# Fitting an antibody to a stress-response A/B barrel protein

How can an antibody grip a helical surface where small nonpolar side chains lie among glutamates, a glutamine and a lysine? It must cover the nonpolar patches while leaving the polar groups with water or suitable partners. This is the problem posed by the target, a stress-response A/B barrel domain-containing protein from Microbacterium.

Target sequence: MIRHIVMFQLASSDPAEKDAQVARAKTELEALVGVVPGLRSMEVTRNGAYEGANMDFMLVADFDDLAALEAYQVHPEHEKVAAYIGTIRSGRAAIDFEV

Starting antibody Fv: VH: QITLKESGPTLVKPTQTLTLTCTVSGFSLTSYRVNWIRQPPGKALEWLGVILPFGYAAYNAAFMSRLTITKDNSKNQVVLTMNNMDPVDTATYYCARTDLGLQGKLFDYWGQGTLVTVSS VL: DIQMTQSPSSLSASVGDRVTITCKASQDIDIYLAWYQQKPGKAPKLLIYDASTRFTGVPDRFSGSGYGTDFTFTISSLQPEDIATYFCQQAIIYSATFGQGTKLEIK

The predicted pose of the binder on its target:
């Protein structure tokens, strides 16, 4: 099983706008479970401390294997969400590992 | 030095299958995506498809019924197979590497291209 | 699909001229636009990414700007070696789409 963790910084400086953006990202990302083959789980979490110093939100996703992770990267439903996130983020960091 | 080079036939008859090989050097196919992109004479570039580091391939919807992209990591080769060629498929075919660090959607190094003519 | 509309389709300019090319996306692509140079008989080369960032080794006479749907590419002082076709590309999704190109000739 492969765990995929991505942390995002948002371009907005308005806390209410950030909350709305994260709520939309959470809804759309978590809806990919059952749509993207081999995606077992997806959890989006908003940063709860050190606002301004920490990243703004993260996703943690588990995949059957690396082939499932690669299929996810180019899946049309994922690409719709990635395009939206691309319009709101200012930073991104990721790690992938076996669990 | 990063290089990509396309090889294969330059003349194909209608209905035949085209097979092109991209040979890469200076980077690992297990780390970078490789794309196939074509340019019909005097027309825009058309993205055909990509193969990802662990072997997943994705294709342009307009061509996906006719395309297969495979690779052999040990030979540093990426192979395009395109079935049922037609004169409108006459184009220069390029392979190109995708940069990983910038969202993985930019084509930072290209092969020189190979012109494939489809005619009787 | 994200369509890229580029203008003009061709232009002719003198050495030292300022040259401007525009590209319009059919939907919001934020800053995720690239510019390529393709010299006659050669493969494209990446010049600009993220709308305005020059790729490694690209001379500073080449610049880009824009966001959302409207983008501009500029050569501040045209050189003889800049004879080429220039293309934009959306880089917001993996399935790239390109403008038809602008053929630049020197008078």
């Amino acid at each position: 099983m492969i765990r995929h963790i991505v942390m995002f910084q948002l371009a907005s400086s308005d806390p209410a706008e950030k909350d709305a953006q994260v709520a939309r990202a959470k809804t759309e990302l978590e809806a990919l479970v059952g749509v993207v083959p081999g995606l077992r789980s997806m959890e989006v979490t908003r940063n709860g401390a050190y606002e301004g110093a920490n990243m703004d939100f993260m996703l943690v996703a588990d995949f059957d294997d690396l082939a499932a992770l690669e299929a996810y990267q180019v899946h049309p439903e994922h690409e719709k969400v990635a395009a939206y996130i691309g319009t709101i983020r200012s930073g991104r960091a990721a790690i992938d590992f076996e669990v | 030095q990063i290089t990509l080079k396309e090889s294969g036939p330059t003349l194909v008859k209608p209905t035949q299958t085209l097979t092109l090989t991209c040979t890469v050097s200076g980077f690992s196919l297990t780390s970078y995506r490789v794309n196939w992109i074509r340019q019909p004479p005097g027309k825009a570039l058309e993205w055909l498809g990509v193969i990802l580091p662990f072997g997943y391939a994705a294709y342009n919807a307009a061509f996906m019924s006719r395309l297969t992209i495979t690779k052999d990591n040990s030979k540093n080769q990426v192979v395009l197979t395109m079935n049922n060629m037609d004169p409108v498929d006459t184009a220069t075919y390029y392979c190109a590497r995708t940069d990983l660090g910038l969202q993985g959607k930019l084509f930072d190094y290209w092969g020189q291209g190979t012109l494939v003519t489809v005619s009787s | 699909d994200i369509q890229m509309t580029q203008s003009p389709s061709s232009l002719s300019a003198s050495v030292g001229d300022r040259v401007t090319i525009t590209c319009k996306a059919s939907q919001d692509i934020d800053i995720y636009l690239a510019w390529y140079q393709q010299k006659p008989g050669k493969a494209p080369k990446l010049l600009i990414y993220d709308a305005s960032t020059r790729f490694t080794g690209v001379p500073d006479r080449f610049s880009g700007s824009g966001y959302g749907t409207d983008f501009t590419f500029t050569i501040s002082s045209l050189q003889p070696e800049d004879i080429a076709t220039y293309f934009c590309q959306q880089a917001i999704i993996y399935s790239a789409t390109f403008g038809q190109g602008t053929k630049l000739e020197i008078k």

Binder residues are marked HC (heavy chain) or LC (light chain), and unmarked residues belong to the target. Numbering runs sequentially along each chain. All structures and binding effects here are computed, not measured. Each variant is compared with the baseline, the best design so far.

## HC Y56M

HC Tyr56, in CDR-H2, rests against Glu70, Ala71 and Val74, with a backbone hydrogen bond to Glu70. Does predicted binding get better or worse with methionine?

Result: Worse, most likely. Methionine keeps the other contacts but loses Val74, suggesting that the broad ring covers this nonpolar patch better. Tyrosine stays.

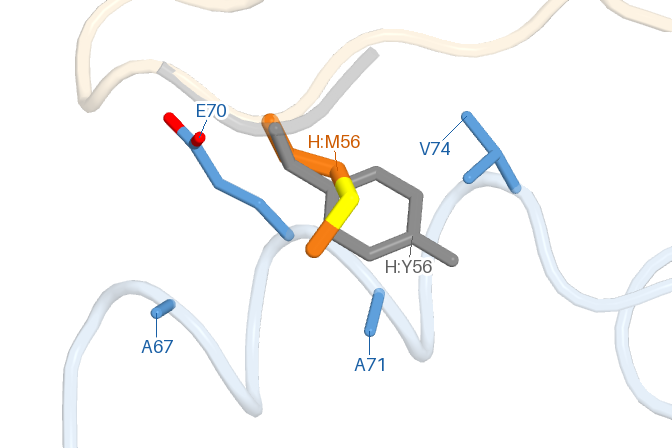
HC Y56M near Glu70, Ala71 and Val74, with the old side chain gray, the new one orange and target residues blue. The close-ups each come from a single predicted structure, whose polar contacts are dashed; only those that persist from model to model count as bonds in the text.

## LC Y32R

LC Tyr32, in CDR-L1, touches Gly86 and hydrogen-bonds to its backbone. What does arginine do to the strength of the complex?

Result: Nothing notable is predicted. Arginine only grazes Gly86, so the original hydrogen bond appears dispensable. The change is not kept.

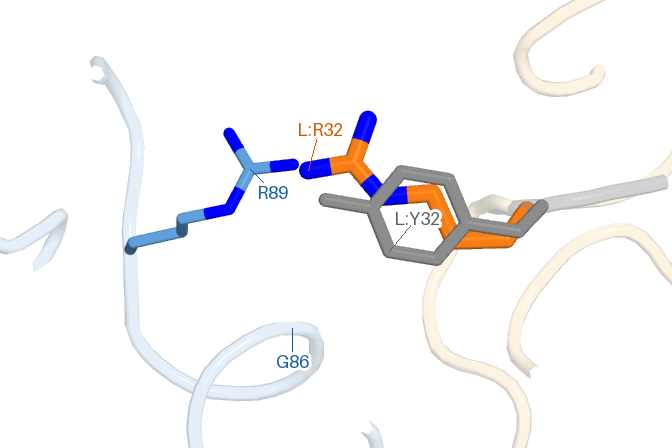
LC Y32R beside Gly86 and Arg89.

## HC R33E

HC Arg33, in CDR-H1, hydrogen-bonds to Gln73. What does reversing its charge do to affinity?

Result: It lowers predicted affinity. Glutamate scarcely reaches Gln73, and HC Leu52 loses its contact with that residue. A negative charge plausibly suits this site poorly, given the target's Glu70 and Glu79. Arginine stays.

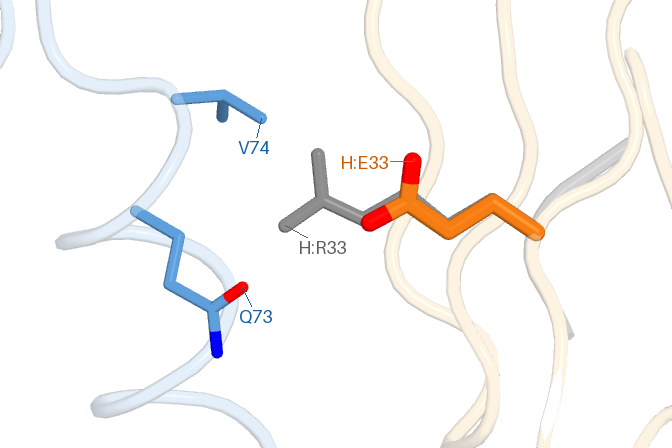
HC R33E beside Gln73 and Val74.

## LC I93Y

LC Ile93, in CDR-L3, lies against Glu79. Would tyrosine be expected to raise or lower binding relative to the baseline?

Result: Raise it, most likely. Tyrosine contacts both Glu79 and Lys80. Elsewhere, HC Lys105 gains a salt bridge with Glu79, and LC Tyr32 gains hydrogen bonds to the backbone of Ala83 and Thr87. A flat ring may sit better against these long side chains and help neighboring loops settle. The change joins the baseline.

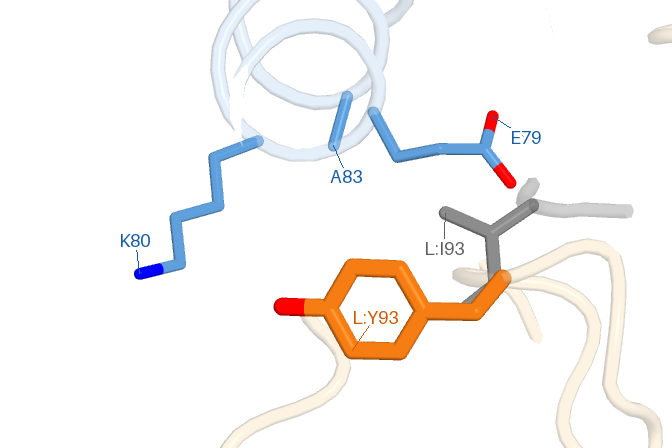
LC I93Y near Glu79, Lys80 and Ala83.

## HC F54Y

HC Phe54, in CDR-H2, covers Leu66 and Glu70, with a backbone hydrogen bond to Glu70. Does the tyrosine variant show enhanced affinity?

Result: No, predicted affinity is comparable. Local contacts persist, although LC Tyr32 loses its Ala83 hydrogen bond and its packing against Thr87. The added hydroxyl seems to offer little, and phenylalanine stays.

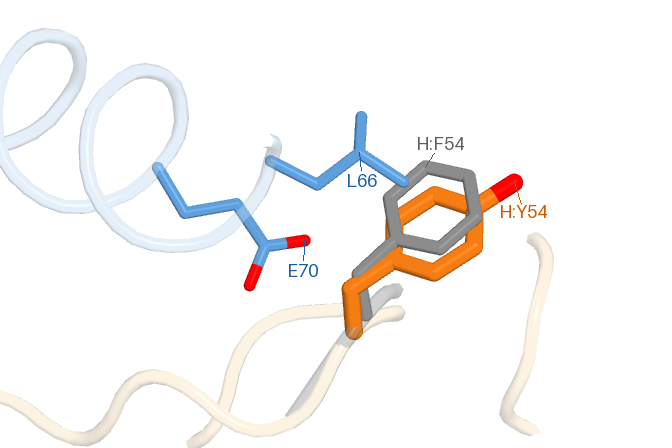
HC F54Y beside Leu66 and Glu70.

## LC D30Y

LC Asp30, in CDR-L1, touches Thr87. If you try tyrosine here, what outcome do you anticipate?

Result: An improvement in predicted binding. Tyrosine keeps Thr87 and also reaches Ala83. Its ring probably covers their methyl groups better than a short, charged side chain can. The baseline now carries LC I93Y + LC D30Y.

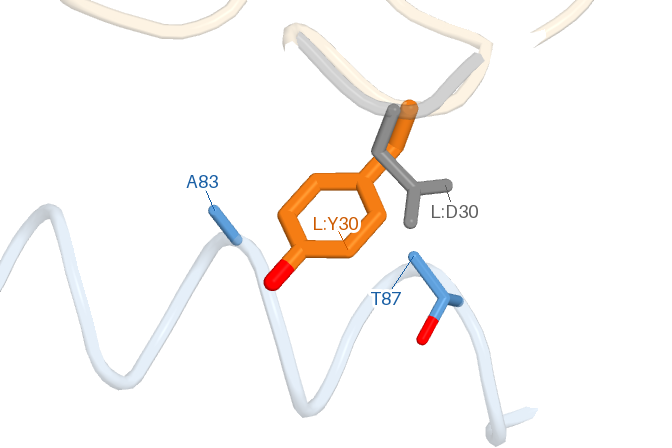
LC D30Y beside Ala83 and Thr87.

## LC Y30E

LC Tyr30 now spans Ala83 and Thr87. Does modelled binding get better or worse with glutamate?

Result: Much worse, most likely. Glutamate touches only Thr87, and LC Tyr93 loses Lys80. As with the original aspartate, a carboxylate seems a poor cover for this weakly polar patch. Tyrosine stays.

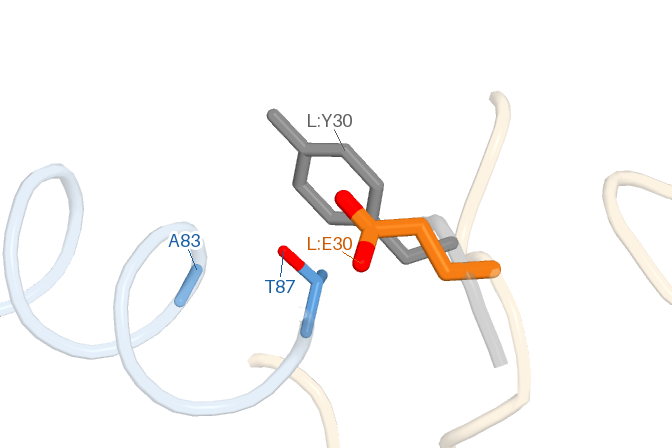
LC Y30E beside Ala83 and Thr87.

## HC L52Y

HC Leu52, in CDR-H2, nestles among Glu70, Gln73 and Val74. What does tyrosine do to the strength of the complex?

Result: It is predicted to weaken it greatly. Tyrosine touches the same residues, while LC Tyr93 loses Lys80. The larger ring may shift how the whole antibody sits. Leucine stays.

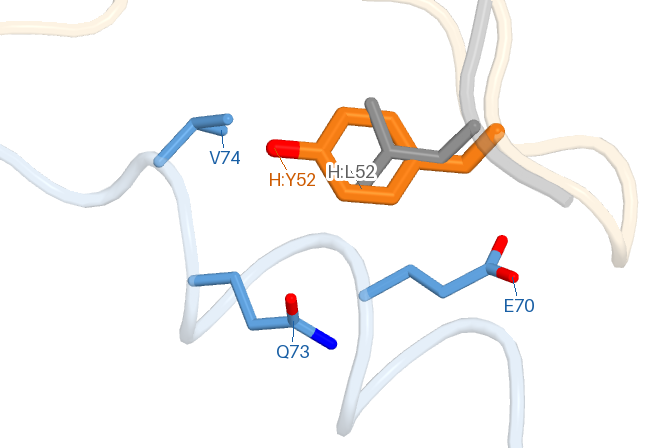
HC L52Y among Glu70, Gln73 and Val74.

## HC R33H

HC Arg33 reaches Gln73 with a hydrogen bond. What does the shorter histidine do to affinity?

Result: Nothing meaningful; computed affinity holds steady. Histidine, usually neutral, only brushes Gln73, which suggests that the hydrogen bond contributes little. The baseline is unchanged.

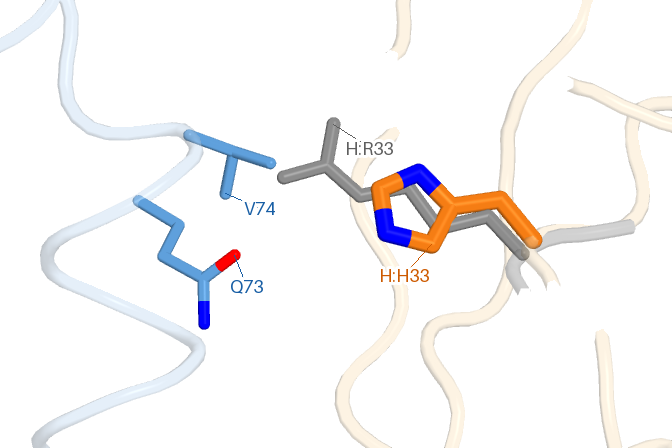
HC R33H beside Gln73 and Val74.

## HC L52I

HC Leu52 contacts Glu70, Gln73 and Val74. Would its isomer, isoleucine, be expected to raise or lower binding?

Result: Lower it sharply, most likely. No reliable bound arrangement emerges, so there are no contacts to interpret. Branching closer to the backbone may spoil the fit or alter the loop. Leucine stays.

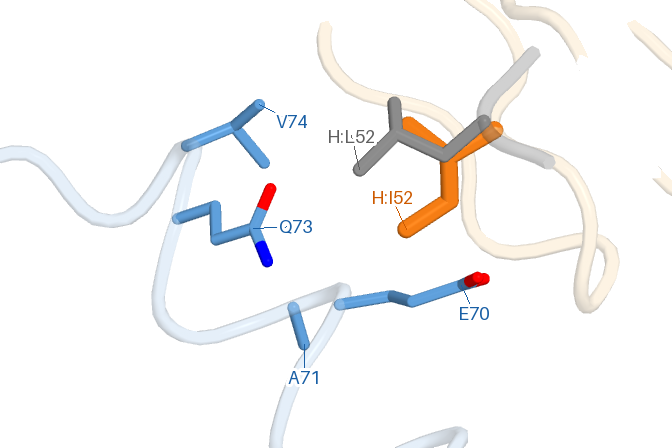
HC L52I with Glu70, Ala71, Gln73 and Val74.

## HC F54N

HC Phe54 lays its ring against Leu66 and Glu70. Does the asparagine variant show enhanced affinity over the baseline?

Result: No, predicted affinity is greatly diminished. Asparagine retains those contacts and the backbone hydrogen bond, though HC Leu52 loses Gln73. A small polar amide probably buries Leu66 less effectively than an aromatic ring. Phenylalanine stays.

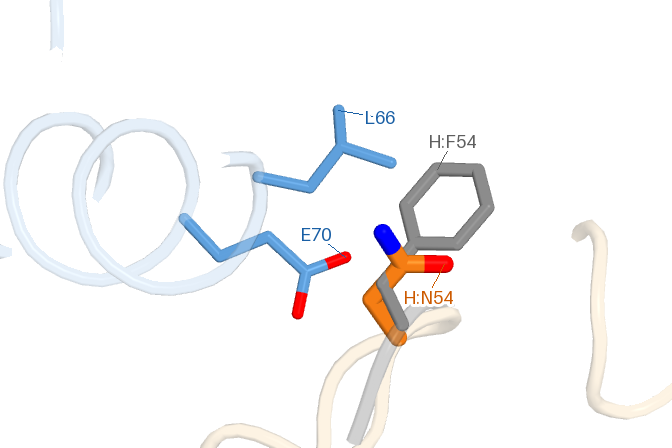
HC F54N beside Leu66 and Glu70.

## LC Y93H

LC Tyr93 lies along Glu79 and Lys80. If you try histidine, what do you anticipate for binding?

Result: Essentially no change is predicted. Histidine trades that packing for a hydrogen bond to Glu79, which may compensate and would make the Lys80 contact optional. Tyrosine remains in the baseline.

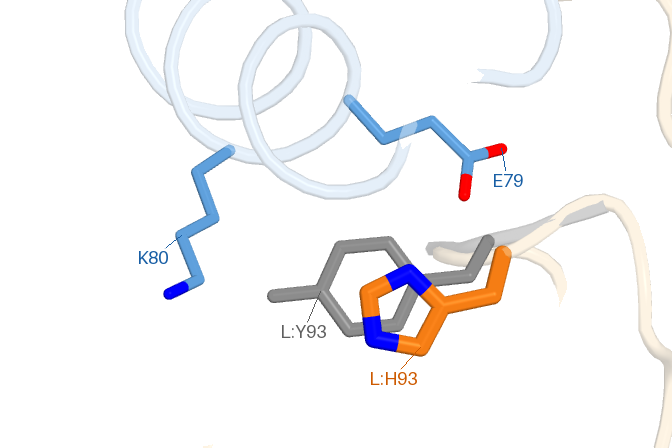
LC Y93H beside Glu79 and Lys80.

## LC Y94F

LC Tyr94, in CDR-L3, meets Val74 and Glu79, with a backbone hydrogen bond to Glu79. Does predicted binding get better or worse with phenylalanine?

Result: Most likely neither. These contacts all survive, so the ring and backbone appear to do the work without the hydroxyl. The change is not kept.

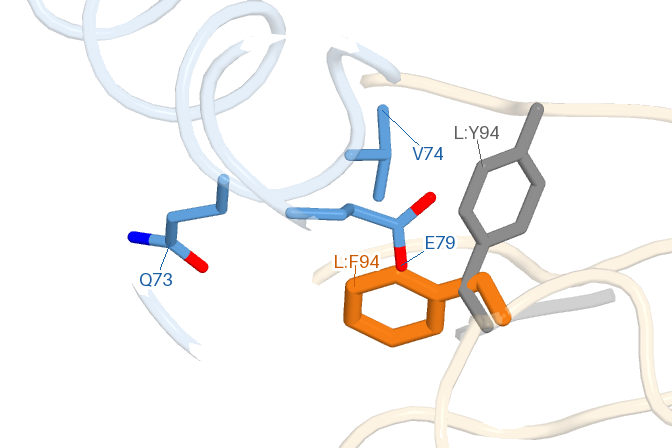
LC Y94F near Gln73, Val74 and Glu79.

## HC L52S

HC Leu52 fills the space beside Glu70, Gln73 and Val74. What does serine do to the strength of the complex?

Result: It weakens the modelled complex severely. The antibody cannot be placed with confidence, so the cause is uncertain, but serine may be too small and polar to replace leucine's packing. Leucine stays.

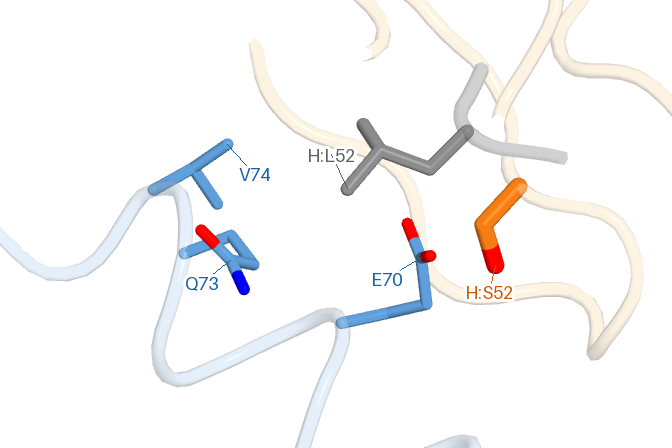
HC L52S with Glu70, Gln73 and Val74.

## HC R33S

HC Arg33 carries a positive charge and hydrogen-bonds to Gln73. What does serine do to affinity?

Result: Predicted affinity holds steady. Serine makes no lasting target contact, and HC Leu52 loses Gln73. Glutamate causes similar losses, so its penalty more likely comes from its negative charge. The baseline keeps arginine.

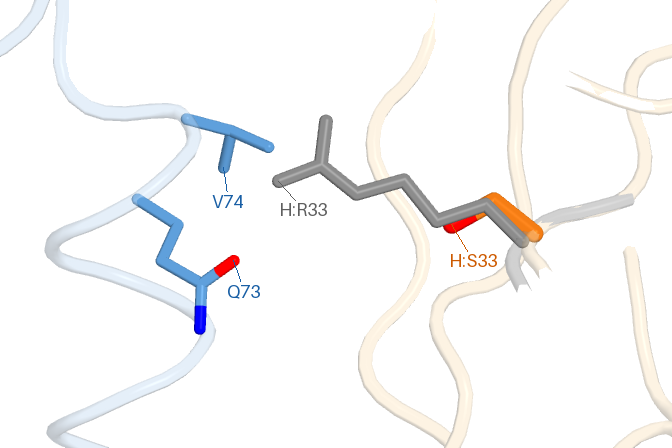
HC R33S with Gln73 and Val74.

## HC L52R

HC Leu52 presents a nonpolar surface to Glu70, Gln73 and Val74. Would arginine be expected to raise or lower binding?

Result: Lower it greatly, most likely. Arginine keeps these contacts and hydrogen-bonds to Gln73, while HC Arg33 loses its own bond there. The new bond probably cannot repay the cost of confining a long, charged side chain. Leucine stays.

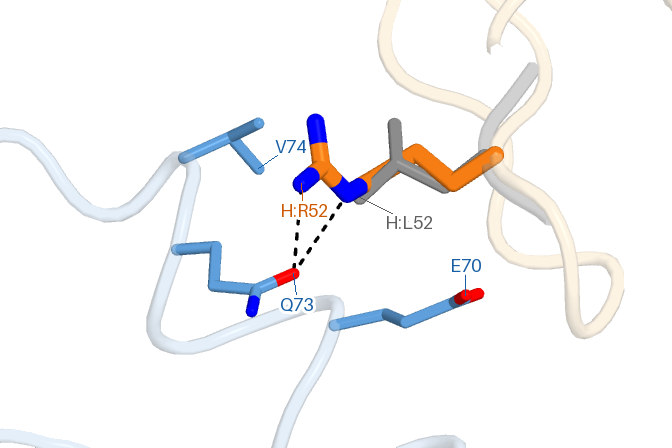
HC L52R among Glu70, Gln73 and Val74.

## HC L106E

HC Leu106, in CDR-H3, has no persistent contact with the target. Does the glutamate variant show enhanced affinity?

Result: Yes, predicted affinity is enhanced. Glutamate makes no stable contact either, so the contacts do not explain the gain; an effect on loop shape is one possibility. The change joins the baseline.

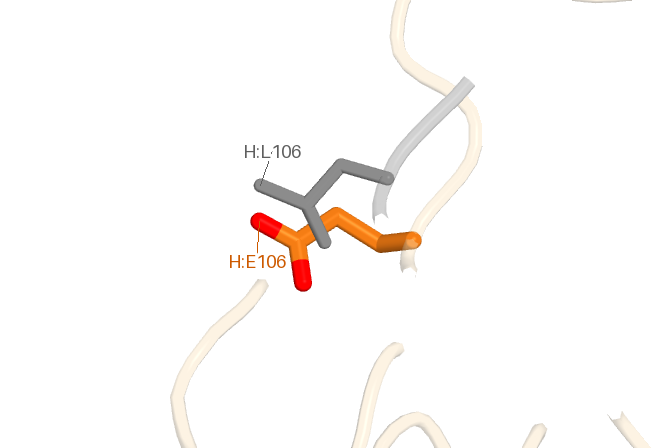
HC L106E, with no target residue close enough to be drawn.

## HC L52N

HC Leu52 sits against Glu70, Gln73 and Val74. If you try asparagine, similar in outline but polar, what do you anticipate?

Result: A steep decline in predicted binding. Asparagine exchanges that packing for a hydrogen bond to Glu70. HC Arg33 loses its bond to Gln73, and HC Phe54 loses both Leu66 and its backbone bond to Glu70. Leucine's nonpolar fit seems to position its neighbors, and it stays.

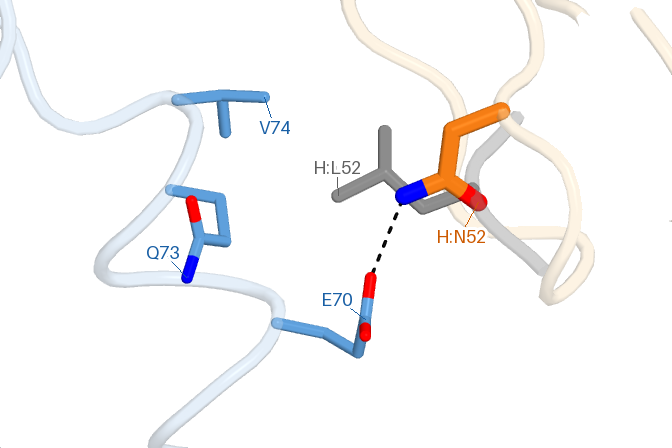
HC L52N among Glu70, Gln73 and Val74.

## LC I93Y + LC D30Y + HC L106E

The best design overall combines these changes. It is predicted to bind far better than the starting antibody, and its interface is modelled with confidence.

Final sequence: VH: QITLKESGPTLVKPTQTLTLTCTVSGFSLTSYRVNWIRQPPGKALEWLGVILPFGYAAYNAAFMSRLTITKDNSKNQVVLTMNNMDPVDTATYYCARTDLGLQGKEFDYWGQGTLVTVSS VL: DIQMTQSPSSLSASVGDRVTITCKASQDIYIYLAWYQQKPGKAPKLLIYDASTRFTGVPDRFSGSGYGTDFTFTISSLQPEDIATYFCQQAIYYSATFGQGTKLEIK

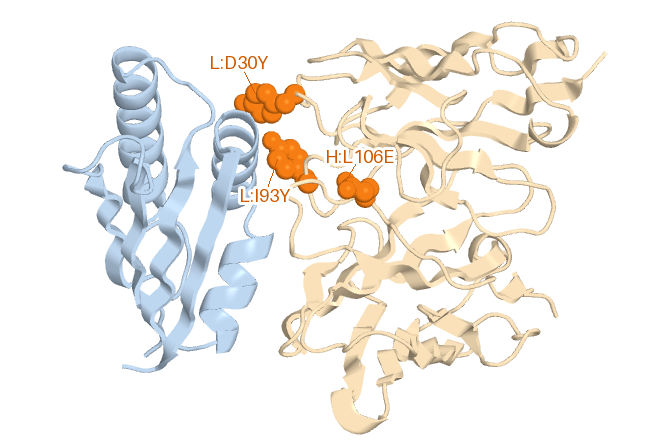
The final complex, with the target pale blue, the binder pale orange and side chains that differ from the start as orange spheres.

## What this target wants from a binder

Around Leu66, Glu70 and Val74, the predictions favor a closely fitted CDR-H2 that hydrogen-bonds to Glu70 through its backbone. HC 52 calls for leucine, since every replacement tried, even isoleucine, fares far worse. Either phenylalanine or tyrosine suits HC 54, and tyrosine is preferred to methionine at HC 56.

From Glu79 to Thr87, they favor rings: tyrosine at LC 30, tyrosine or histidine at LC 93, and tyrosine or phenylalanine at LC 94. Glutamate is favored at HC 106 for reasons that remain unclear. Individual side-chain hydrogen bonds seem less important, as LC 32 tolerates arginine and HC 33 tolerates histidine or serine.

The predictions argue against acidic side chains at HC 33 and LC 30, a small polar residue at HC 54, and departures from leucine's size, branching or nonpolar character at HC 52.